# Designing a nanobody against a cysteine-rich CPCC domain protein

A phenylalanine in a loop, with acidic residues on either side, marks the site considered here. The target is a cysteine-rich CPCC domain-containing protein from Alphaproteobacteria, possibly one domain of it, and the binder is a nanobody. All structures are computed, so read every effect on binding as a prediction rather than a measurement.

Target: MEDPRQFNIENGQGLLLCPSCGFPGYSDKPAYDERGGIVGTTICSCCLWEPGFDDDQLASVNAGDTILQSLKNYRAKLGTLQLGQGGRDRRPKDFNVERQLSVLFAIAPHVR

Starting nanobody: QVQLVESGGGLVQTGDSLRLSCAASGRTDSIITMGWFRQAPGKERELVAAIREIFGRTYYADFAKGRFTISRDNAKNMLYLRMSSLKPEDTAVYYCAANTSLENSYYPDYYDYWGQGTQVTVSS

The two are predicted to dock like this:
């Protein structure tokens, strides 16, 4: 049985890391409790991952998936991320997804 | 700068199906998430289902899981809610809404644009 609280991942500065892309400070409070992602808590400004929303198991892309499997499926698509027809990139100006993932996987190898 | 117009509401019987439609126009390229909300008499407006602009990601409130399906036709800028196995407690005004902010997709306060609503009444 997956414990959703394992997806509340902090770096050495106490910032919560997005479990999808590793963006530090993606949430100002833990977004996972014993029941799963707490919908309404945050949307990652880097990759648009929304706990409780993007890991909801009724969605067609999440049918029967664990939160971990949903994260893996979402992360696999990040290279194709398009932010609307008008082309506005909503990612922070200083993001570096390769570096973010390296730090994320070092701290939390269980979300790889 | 986004206009939303709902249609498809009506009076139906318990167990029936109904499809709601929402036509979106204007600056639709700014939309992150579209959603259906409902408001029953004496209750607060609540999320029914939402669909994210990217990857077709969907979310359903617990009462909608297994009975309702949200979908989008990007070519026509249409949002749909197919409701099946309707119950009297599904009676409400149903609203189409669009969210252009990066805050969350669950609470109605974060949705910037709203339709006028369409009444769904489910009789016993």
């Amino acid at each position: 049985m997956e414990d959703p609280r394992q997806f509340n991942i902090e770096n050495g500065q106490g910032l919560l890391l997005c479990p999808s892309c590793g963006f530090p400070g993606y949430s100002d409070k833990p977004a996972y409790d014993e029941r799963g992602g707490i919908v309404g808590t945050t949307i990652c400004s880097c990759c648009l991952w929304e706990p409780g929303f993007d890991d909801d198991q009724l969605a067609s892309v999440n049918a029967g998936d664990t939160i971990l499997q949903s994260l893996k499926n979402y992360r696999a698509k990040l290279g194709t991320l398009q932010l609307g027809q008008g082309g506005r990139d909503r990612r922070p100006k200083d993001f570096n997804v390769e570096r973010q993932l390296s730090v994320l996987f070092a701290i939390a190898p269980h979300v790889r | 700068q986004v206009q939303l117009v709902e249609s498809g509401g009506g009076l139906v019987q318990t167990g029936d199906s109904l499809r709601l439609s929402c036509a979106a126009s204007g600056r639709t390229d700014s939309i992150i998430t579209m959603g259906w909300f409902r408001q029953a008499p004496g209750k607060e407006r609540e999320l029914v289902a939402a669909i994210r602009e990217i990857f077709g990601r969907t979310y359903y409130a617990d009462f909608a899981k297994g009975r309702f399906t949200i979908s989008r036709d990007n070519a026509k800028n249409m949002l749909y809610l197919r409701m099946s196995s309707l119950k009297p407690e599904d009676t409400a005004v149903y609203y189409c809404a669009a969210n252009t902010s990066l805050e969350n997709s669950y609470y109605p306060d974060y949705y910037d644009y709203w339709g006028q609503g369409t009444q769904v009444t489910v009789s016993s």

Numbering runs sequentially along each chain, without an antibody scheme. Initially, binder T33, A50, R52, Y59 and S105 surround the target phenylalanine, F53. Each step makes substitutions in the parent, the best nanobody so far, and only an improvement replaces it.

Step 1. R52W/N104S. In CDR2, R52 forms salt bridges with target E50 and D54, hydrogen-bonds to the L48 backbone and rests against F53. In CDR3, N104 bonds to the target G40 backbone. The pair is predicted to be strongly deleterious. No reliable complex emerges, plausibly because tryptophan brings bulk without a charge to match the acids.

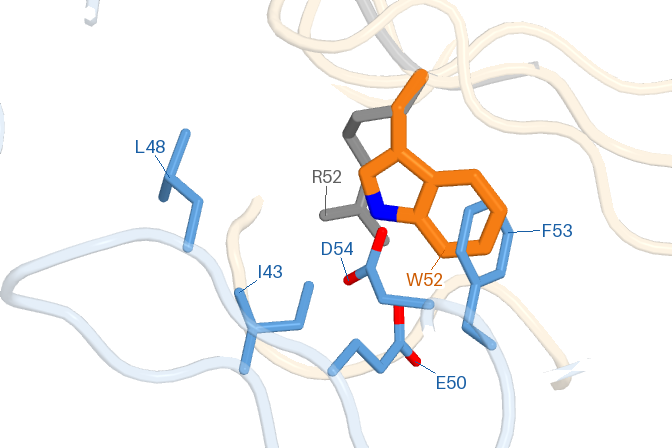
R52W overlaid on the parent's pose, with the old side chain gray, the new one orange, and target residues including E50, F53 and D54 blue. Only one of the repeated predictions is pictured each time, with dashes for its possible hydrogen bonds; a bond that most other predictions lack is treated as absent in the text.

Step 2. Y59I/S105K. Y59 in CDR2 lies against target G52, F53 and D56. S105 in CDR3 touches F53 and hydrogen-bonds to E50 through both backbone and side chain. The predicted effect is strongly deleterious, and the binding mode is unresolved. Lysine might seem suited to E50, but may be too long for serine's place.

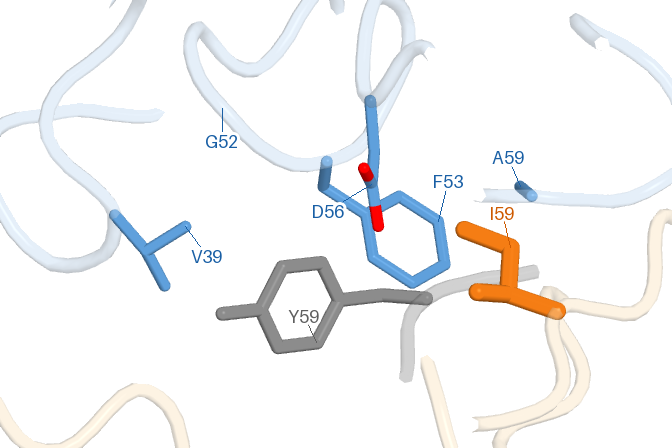
Y59I beside target G52, F53 and D56.

Step 3. I54M/S105Y. Binder I54 contacts target L48 and L81, while S105 holds E50. This too is predicted to be strongly deleterious. Without a dependable pose, crowding by the tyrosine is only a suspicion.

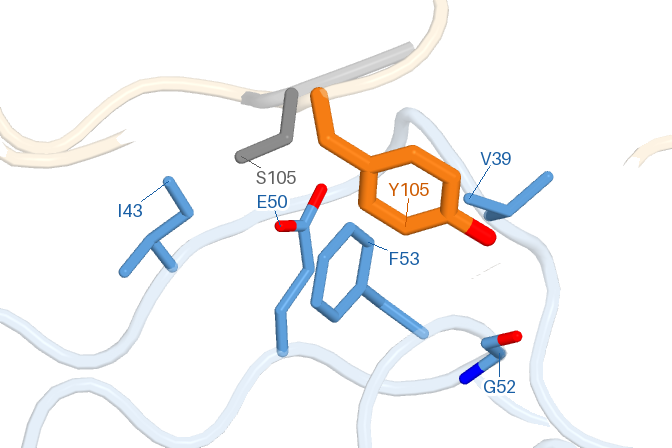
S105Y on the parent's pose, near target I43, E50 and F53.

Step 4. I32N/R52S. I32 in CDR1 has no lasting target contact, whereas R52 bridges the two acids. The prediction is strongly deleterious. The nanobody cannot be placed reliably, and losing the salt bridges is the likelier cause.

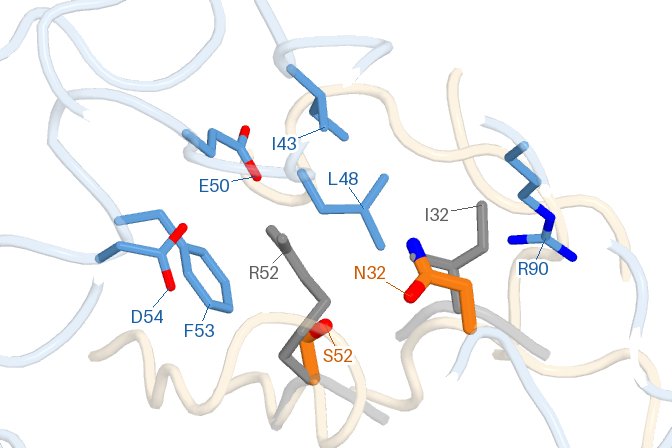
I32N/R52S on the parent's pose, with target E50, D54 and R90.

Step 5. D29L/N104D. D29 in CDR1 grazes target Q85 and G86, and N104 bonds to the G40 backbone. Together they are predicted to be strongly deleterious, leaving no trustworthy pose. Aspartate lacks asparagine's hydrogen-bond donor and may be unwelcome near an acidic loop.

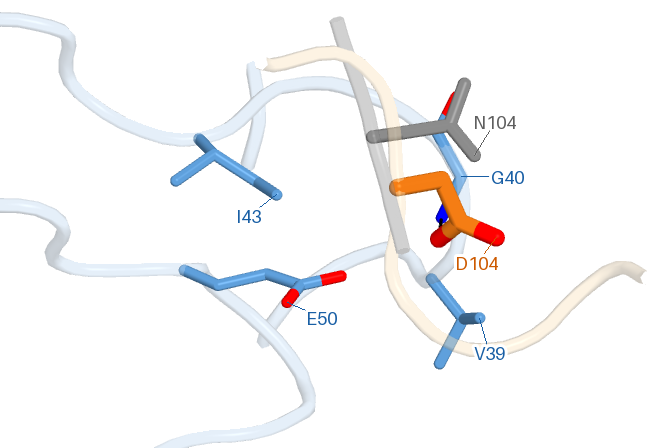
N104D near target V39, G40 and E50.

Step 6. I32A/F55W. I32 makes no regular contact, while F55 in CDR2 leans on target Y74, K77 and L81. A strongly deleterious effect is predicted. No clear complex shows why: tryptophan may be too large, or I32 may support the binder's own loops.

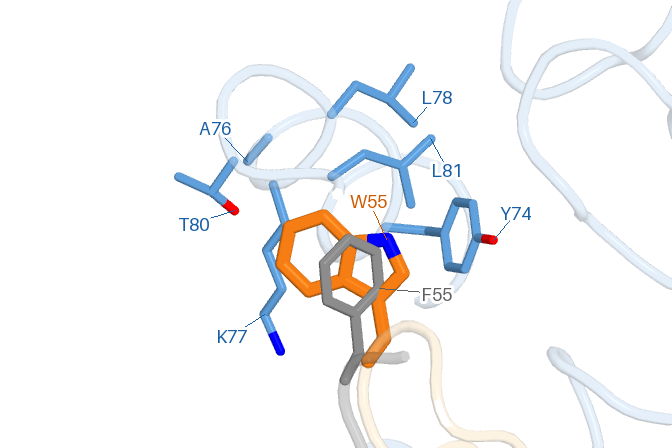
F55W on the parent's pose, beside target Y74, K77 and L81.

Step 7. R57K/T58A. R57 in CDR2 holds target D54 by a salt bridge and a bond to its backbone, and touches V61. T58 only brushes the same loop. The pair is predicted to be about neutral, so the parent stays. K57 merely rests against D54 and A58 grazes A59, suggesting that arginine's polar contacts here bring little net benefit.

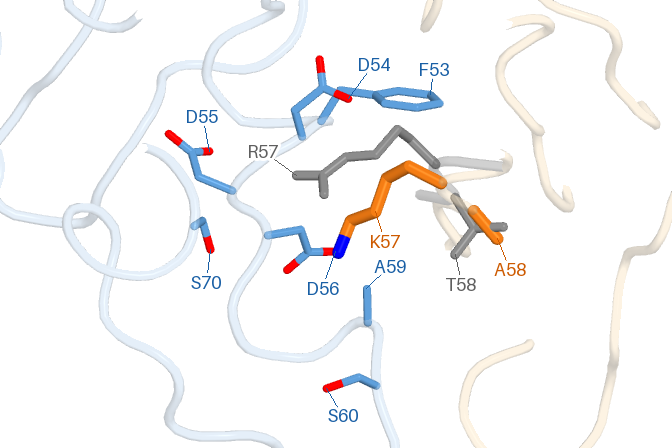
R57K/T58A with target F53, D54 and A59.

Step 8. S105E/Y106W. In CDR3, S105 bonds to target E50 and Y106 covers V39. Replacing both is predicted to be strongly deleterious. No convincing pose remains, perhaps because the new glutamate repels E50.

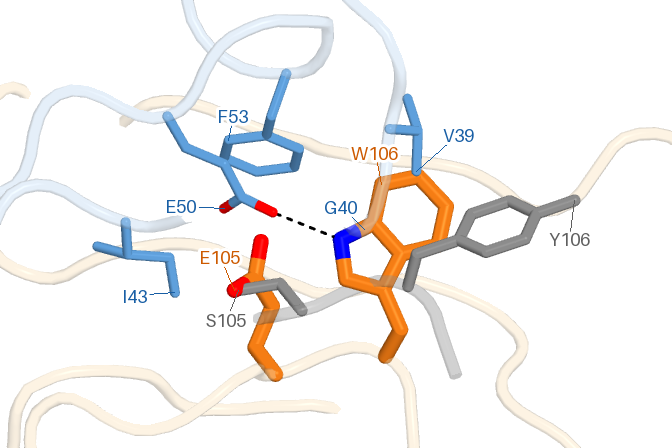
S105E/Y106W near target V39, E50 and F53.

Step 9. Y59H/S105H. Both original residues flank target F53, with Y59 also reaching D56 and S105 holding E50. The predicted result is deleterious. H59 keeps F53 and gains a hydrogen bond to D56, but H105 trades the E50 bonds for contact with I43, and binder N104 stops packing against G40. The CDR3 losses probably outweigh the new bond.

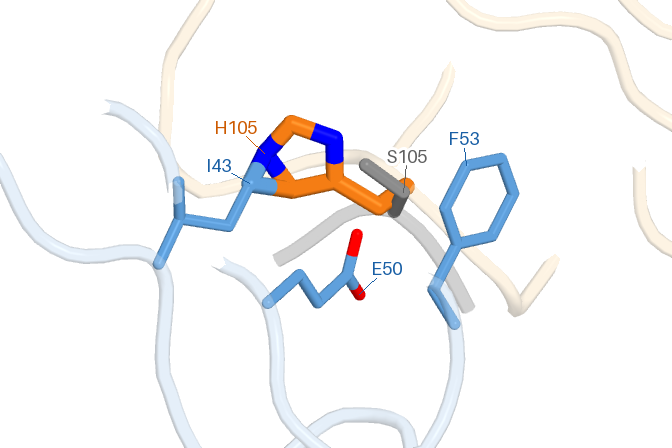
S105H with target I43, E50 and F53.

Step 10. R52G/T58S. R52 pairs with target E50 and D54, while T58 skims the surface. This variant is predicted to be strongly deleterious and has no settled pose. Removing the whole charged side chain likely matters more than trimming threonine.

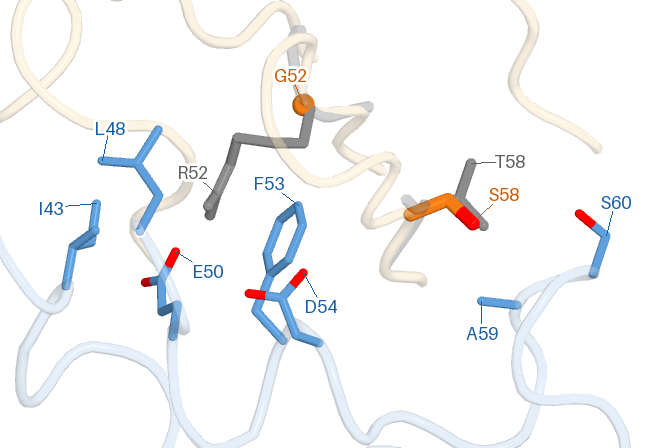
R52G/T58S on the parent's pose, near target E50, D54 and A59.

Step 11. R52K/F55L. R52 engages the acidic loop, and F55 meets target Y74, K77 and L81. The pair is predicted to be beneficial and makes the new parent. K52 preserves both salt bridges, the L48 backbone bond and the F53 contact. L55 lies against Y74, K77 and L78 of the target helix, binder I54 shifts from L81 to L78, and binder R57 now sits near the like-charged K77. Lysine apparently does arginine's job while leucine may fit the helix better, though their contributions cannot be separated.

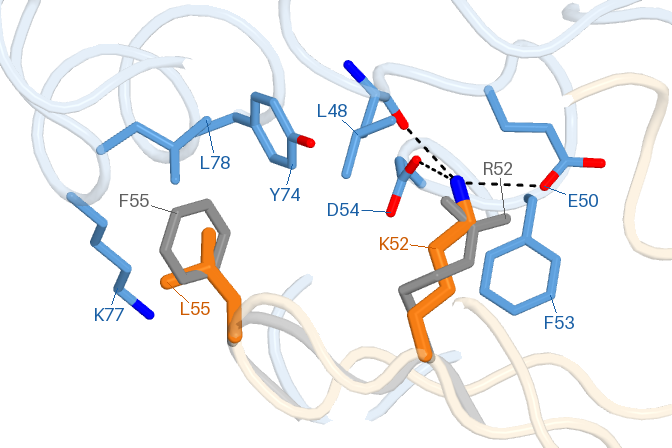
R52K/F55L with target E50, D54, Y74, K77 and L78.

Step 12. L102G/S105R. In this parent, L102 of CDR3 touches target S45 and R90, and S105 still holds E50. The combination is predicted to be strongly deleterious, with no reliable placement. As with lysine, a positive charge at 105 seems unable to compensate for extra length.

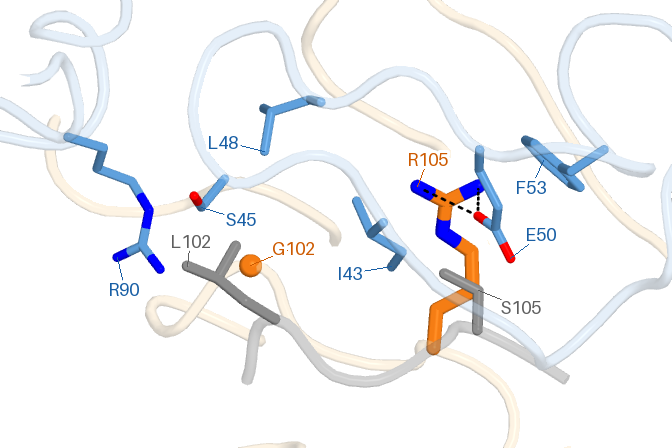
L102G/S105R near target S45, E50 and R90.

Step 13. R57N/L102G. R57 bonds to target D54 and N62, touches Y74 and lies near K77, while L102 meets S45 and R90. A beneficial effect is predicted, and both substitutions are carried forward. N57 hydrogen-bonds to D54 and contacts target Q57, which also bonds to the binder's T58 backbone. G102 only grazes I43. Relief of repulsion from K77 may explain some of the gain. Since L102G is tolerated here, S105R was probably the trouble in step 12.

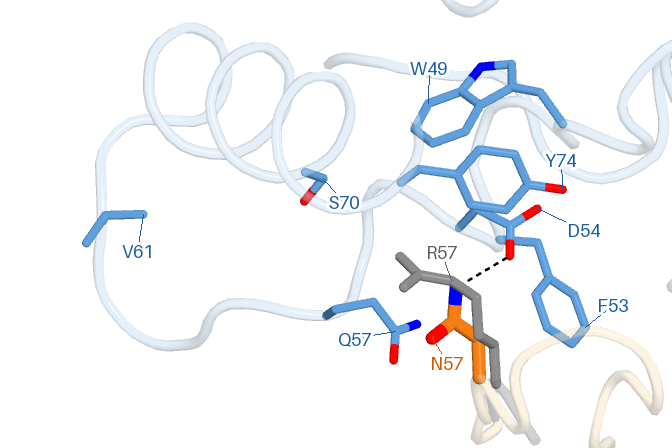
R57N with target D54, Q57 and Y74.

Step 14. E103T/S105V. E103 pairs backbone to backbone with target I43, and S105 bonds to E50. These substitutions are predicted to be strongly deleterious. T103 scarcely reaches I43, and V105 keeps F53 but loses E50. Binder N104 regains its bond to G40, which apparently cannot replace those CDR3 anchors.

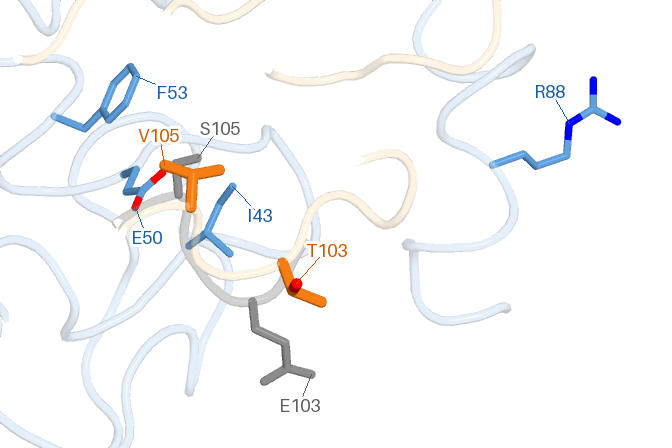
E103T/S105V beside target I43, E50 and F53.

Step 15. A50Y/K52I. Both original CDR2 residues touch target F53, and K52 also bridges the acids. The outcome is predicted to be strongly deleterious. With no credible complex to inspect, either lost charge or crowding of F53 could be responsible.

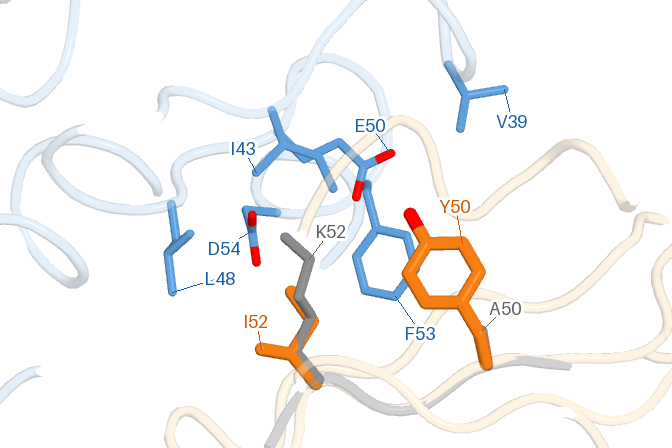
A50Y/K52I on the parent's pose, near target E50, F53 and D54.

Step 16. N57G/T58Y. N57 bonds to target D54, and the T58 backbone to target Q57. The prediction is strongly deleterious. The nanobody shifts: Y58 makes a backbone bond with A59 and touches V61, G57 makes only glancing contacts, and framework K65 loses its salt bridge to target D56. The new contacts seem a poor exchange for the old.

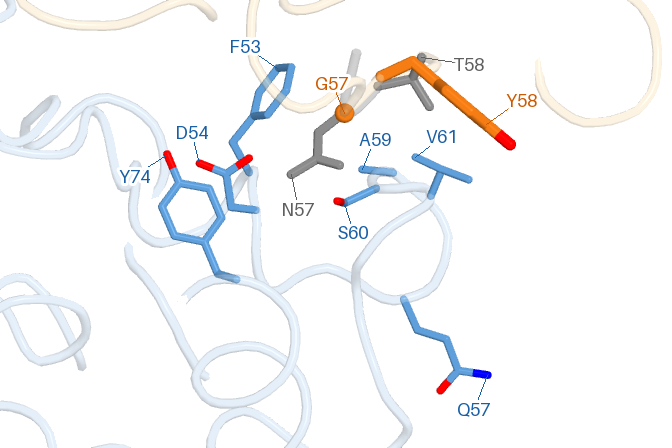
N57G/T58Y with target D54, A59 and V61.

Step 17. S30A/N57D. S30 in CDR1 has no persistent contact, while N57 bonds to target D54. This pair is predicted to be deleterious. A30 stays uninvolved. D57 gains hydrogen bonds to target S60 and N62 but puts its negative charge beside D54, and binder T58 switches its bond from Q57 to A59. Repulsion probably outweighs the added bonds.

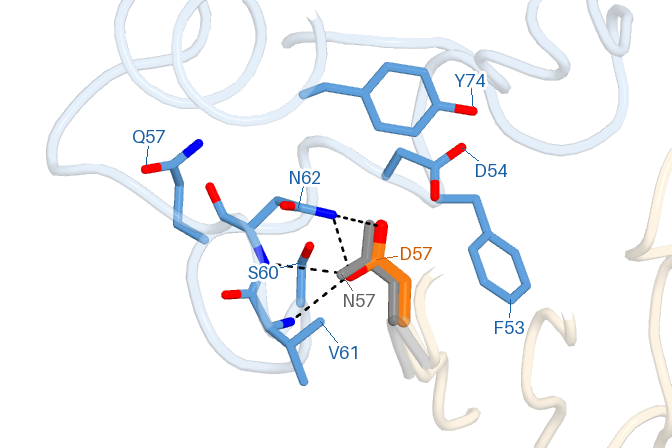
N57D near target D54, S60 and N62.

Step 18. D29S/L55M. D29 now has no stable contact, and L55 rests on target Y74, K77 and L81. The substitutions are predicted to be beneficial and enter the parent. S29 remains uninvolved and M55 keeps the same partners. Binder N57 packs against D54, while contacts with target Q57 and between binder I54 and L48 fade. Flexible methionine may fit better, or shedding a negative charge may help, but the contacts do not explain the gain.

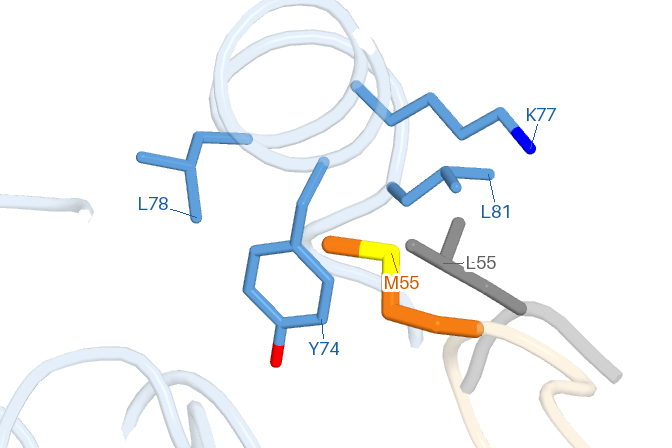
L55M beside target Y74, K77, L78 and L81.

Step 19. K52Y/T100E. K52 bridges target E50 and D54, and the backbone of T100 in CDR3 bonds to R90. The predicted effect is strongly deleterious, and no dependable pose results. As in every variant with an uncharged residue at 52, missing salt bridges are a likely cause.

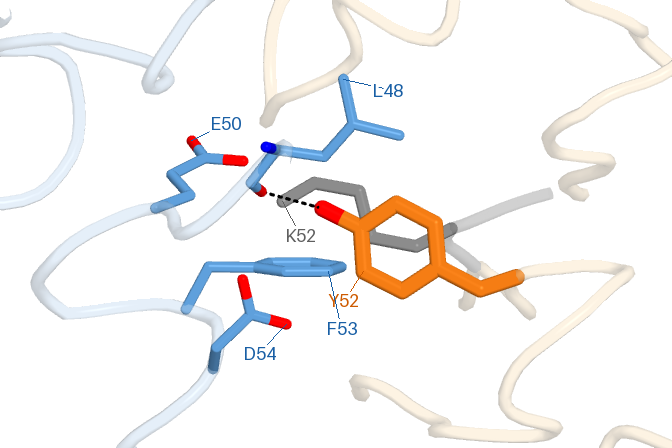
K52Y on the parent's pose, with target L48, E50, F53 and D54.

The best design comes from step 18 and carries D29S/R52K/F55M/R57N/L102G. It is predicted to be far better than the start, with a confidently modelled interface.

Final nanobody: QVQLVESGGGLVQTGDSLRLSCAASGRTSSIITMGWFRQAPGKERELVAAIKEIMGNTYYADFAKGRFTISRDNAKNMLYLRMSSLKPEDTAVYYCAANTSGENSYYPDYYDYWGQGTQVTVSS

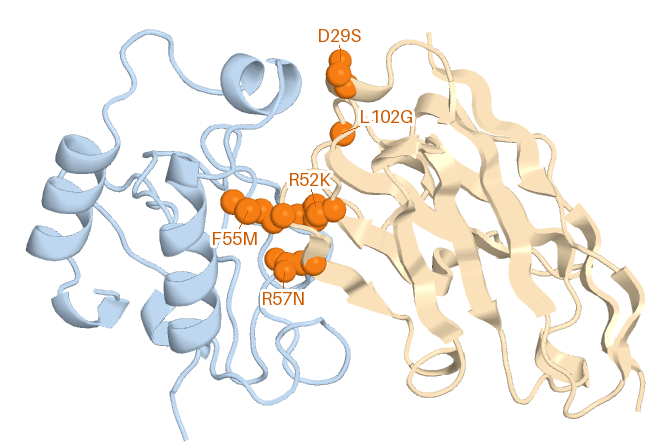
The final complex, with the target pale blue, the binder pale orange and side chains that differ from the start as orange spheres.

What does this target want? Because substitutions came in pairs, preferences at single positions remain inferences. The predictions favor a positive side chain at binder position 52 to bridge target E50 and D54, and serine at 105 to hydrogen-bond to E50. These join binder T33, A50 and Y59 around target F53. Alongside them, the E103 backbone and N104 hold target I43 and G40, and framework K65 pairs with target D56.

Against target Y74, K77 and L81, the predictions favor methionine or leucine at binder position 55. At 57 they favor neutral asparagine, which bonds to D54 without repelling either it or K77, and position 102 can do without a side chain. They disfavor an uncharged residue at 52, anything larger than serine at 105, and new negative charge near the target's acidic loop.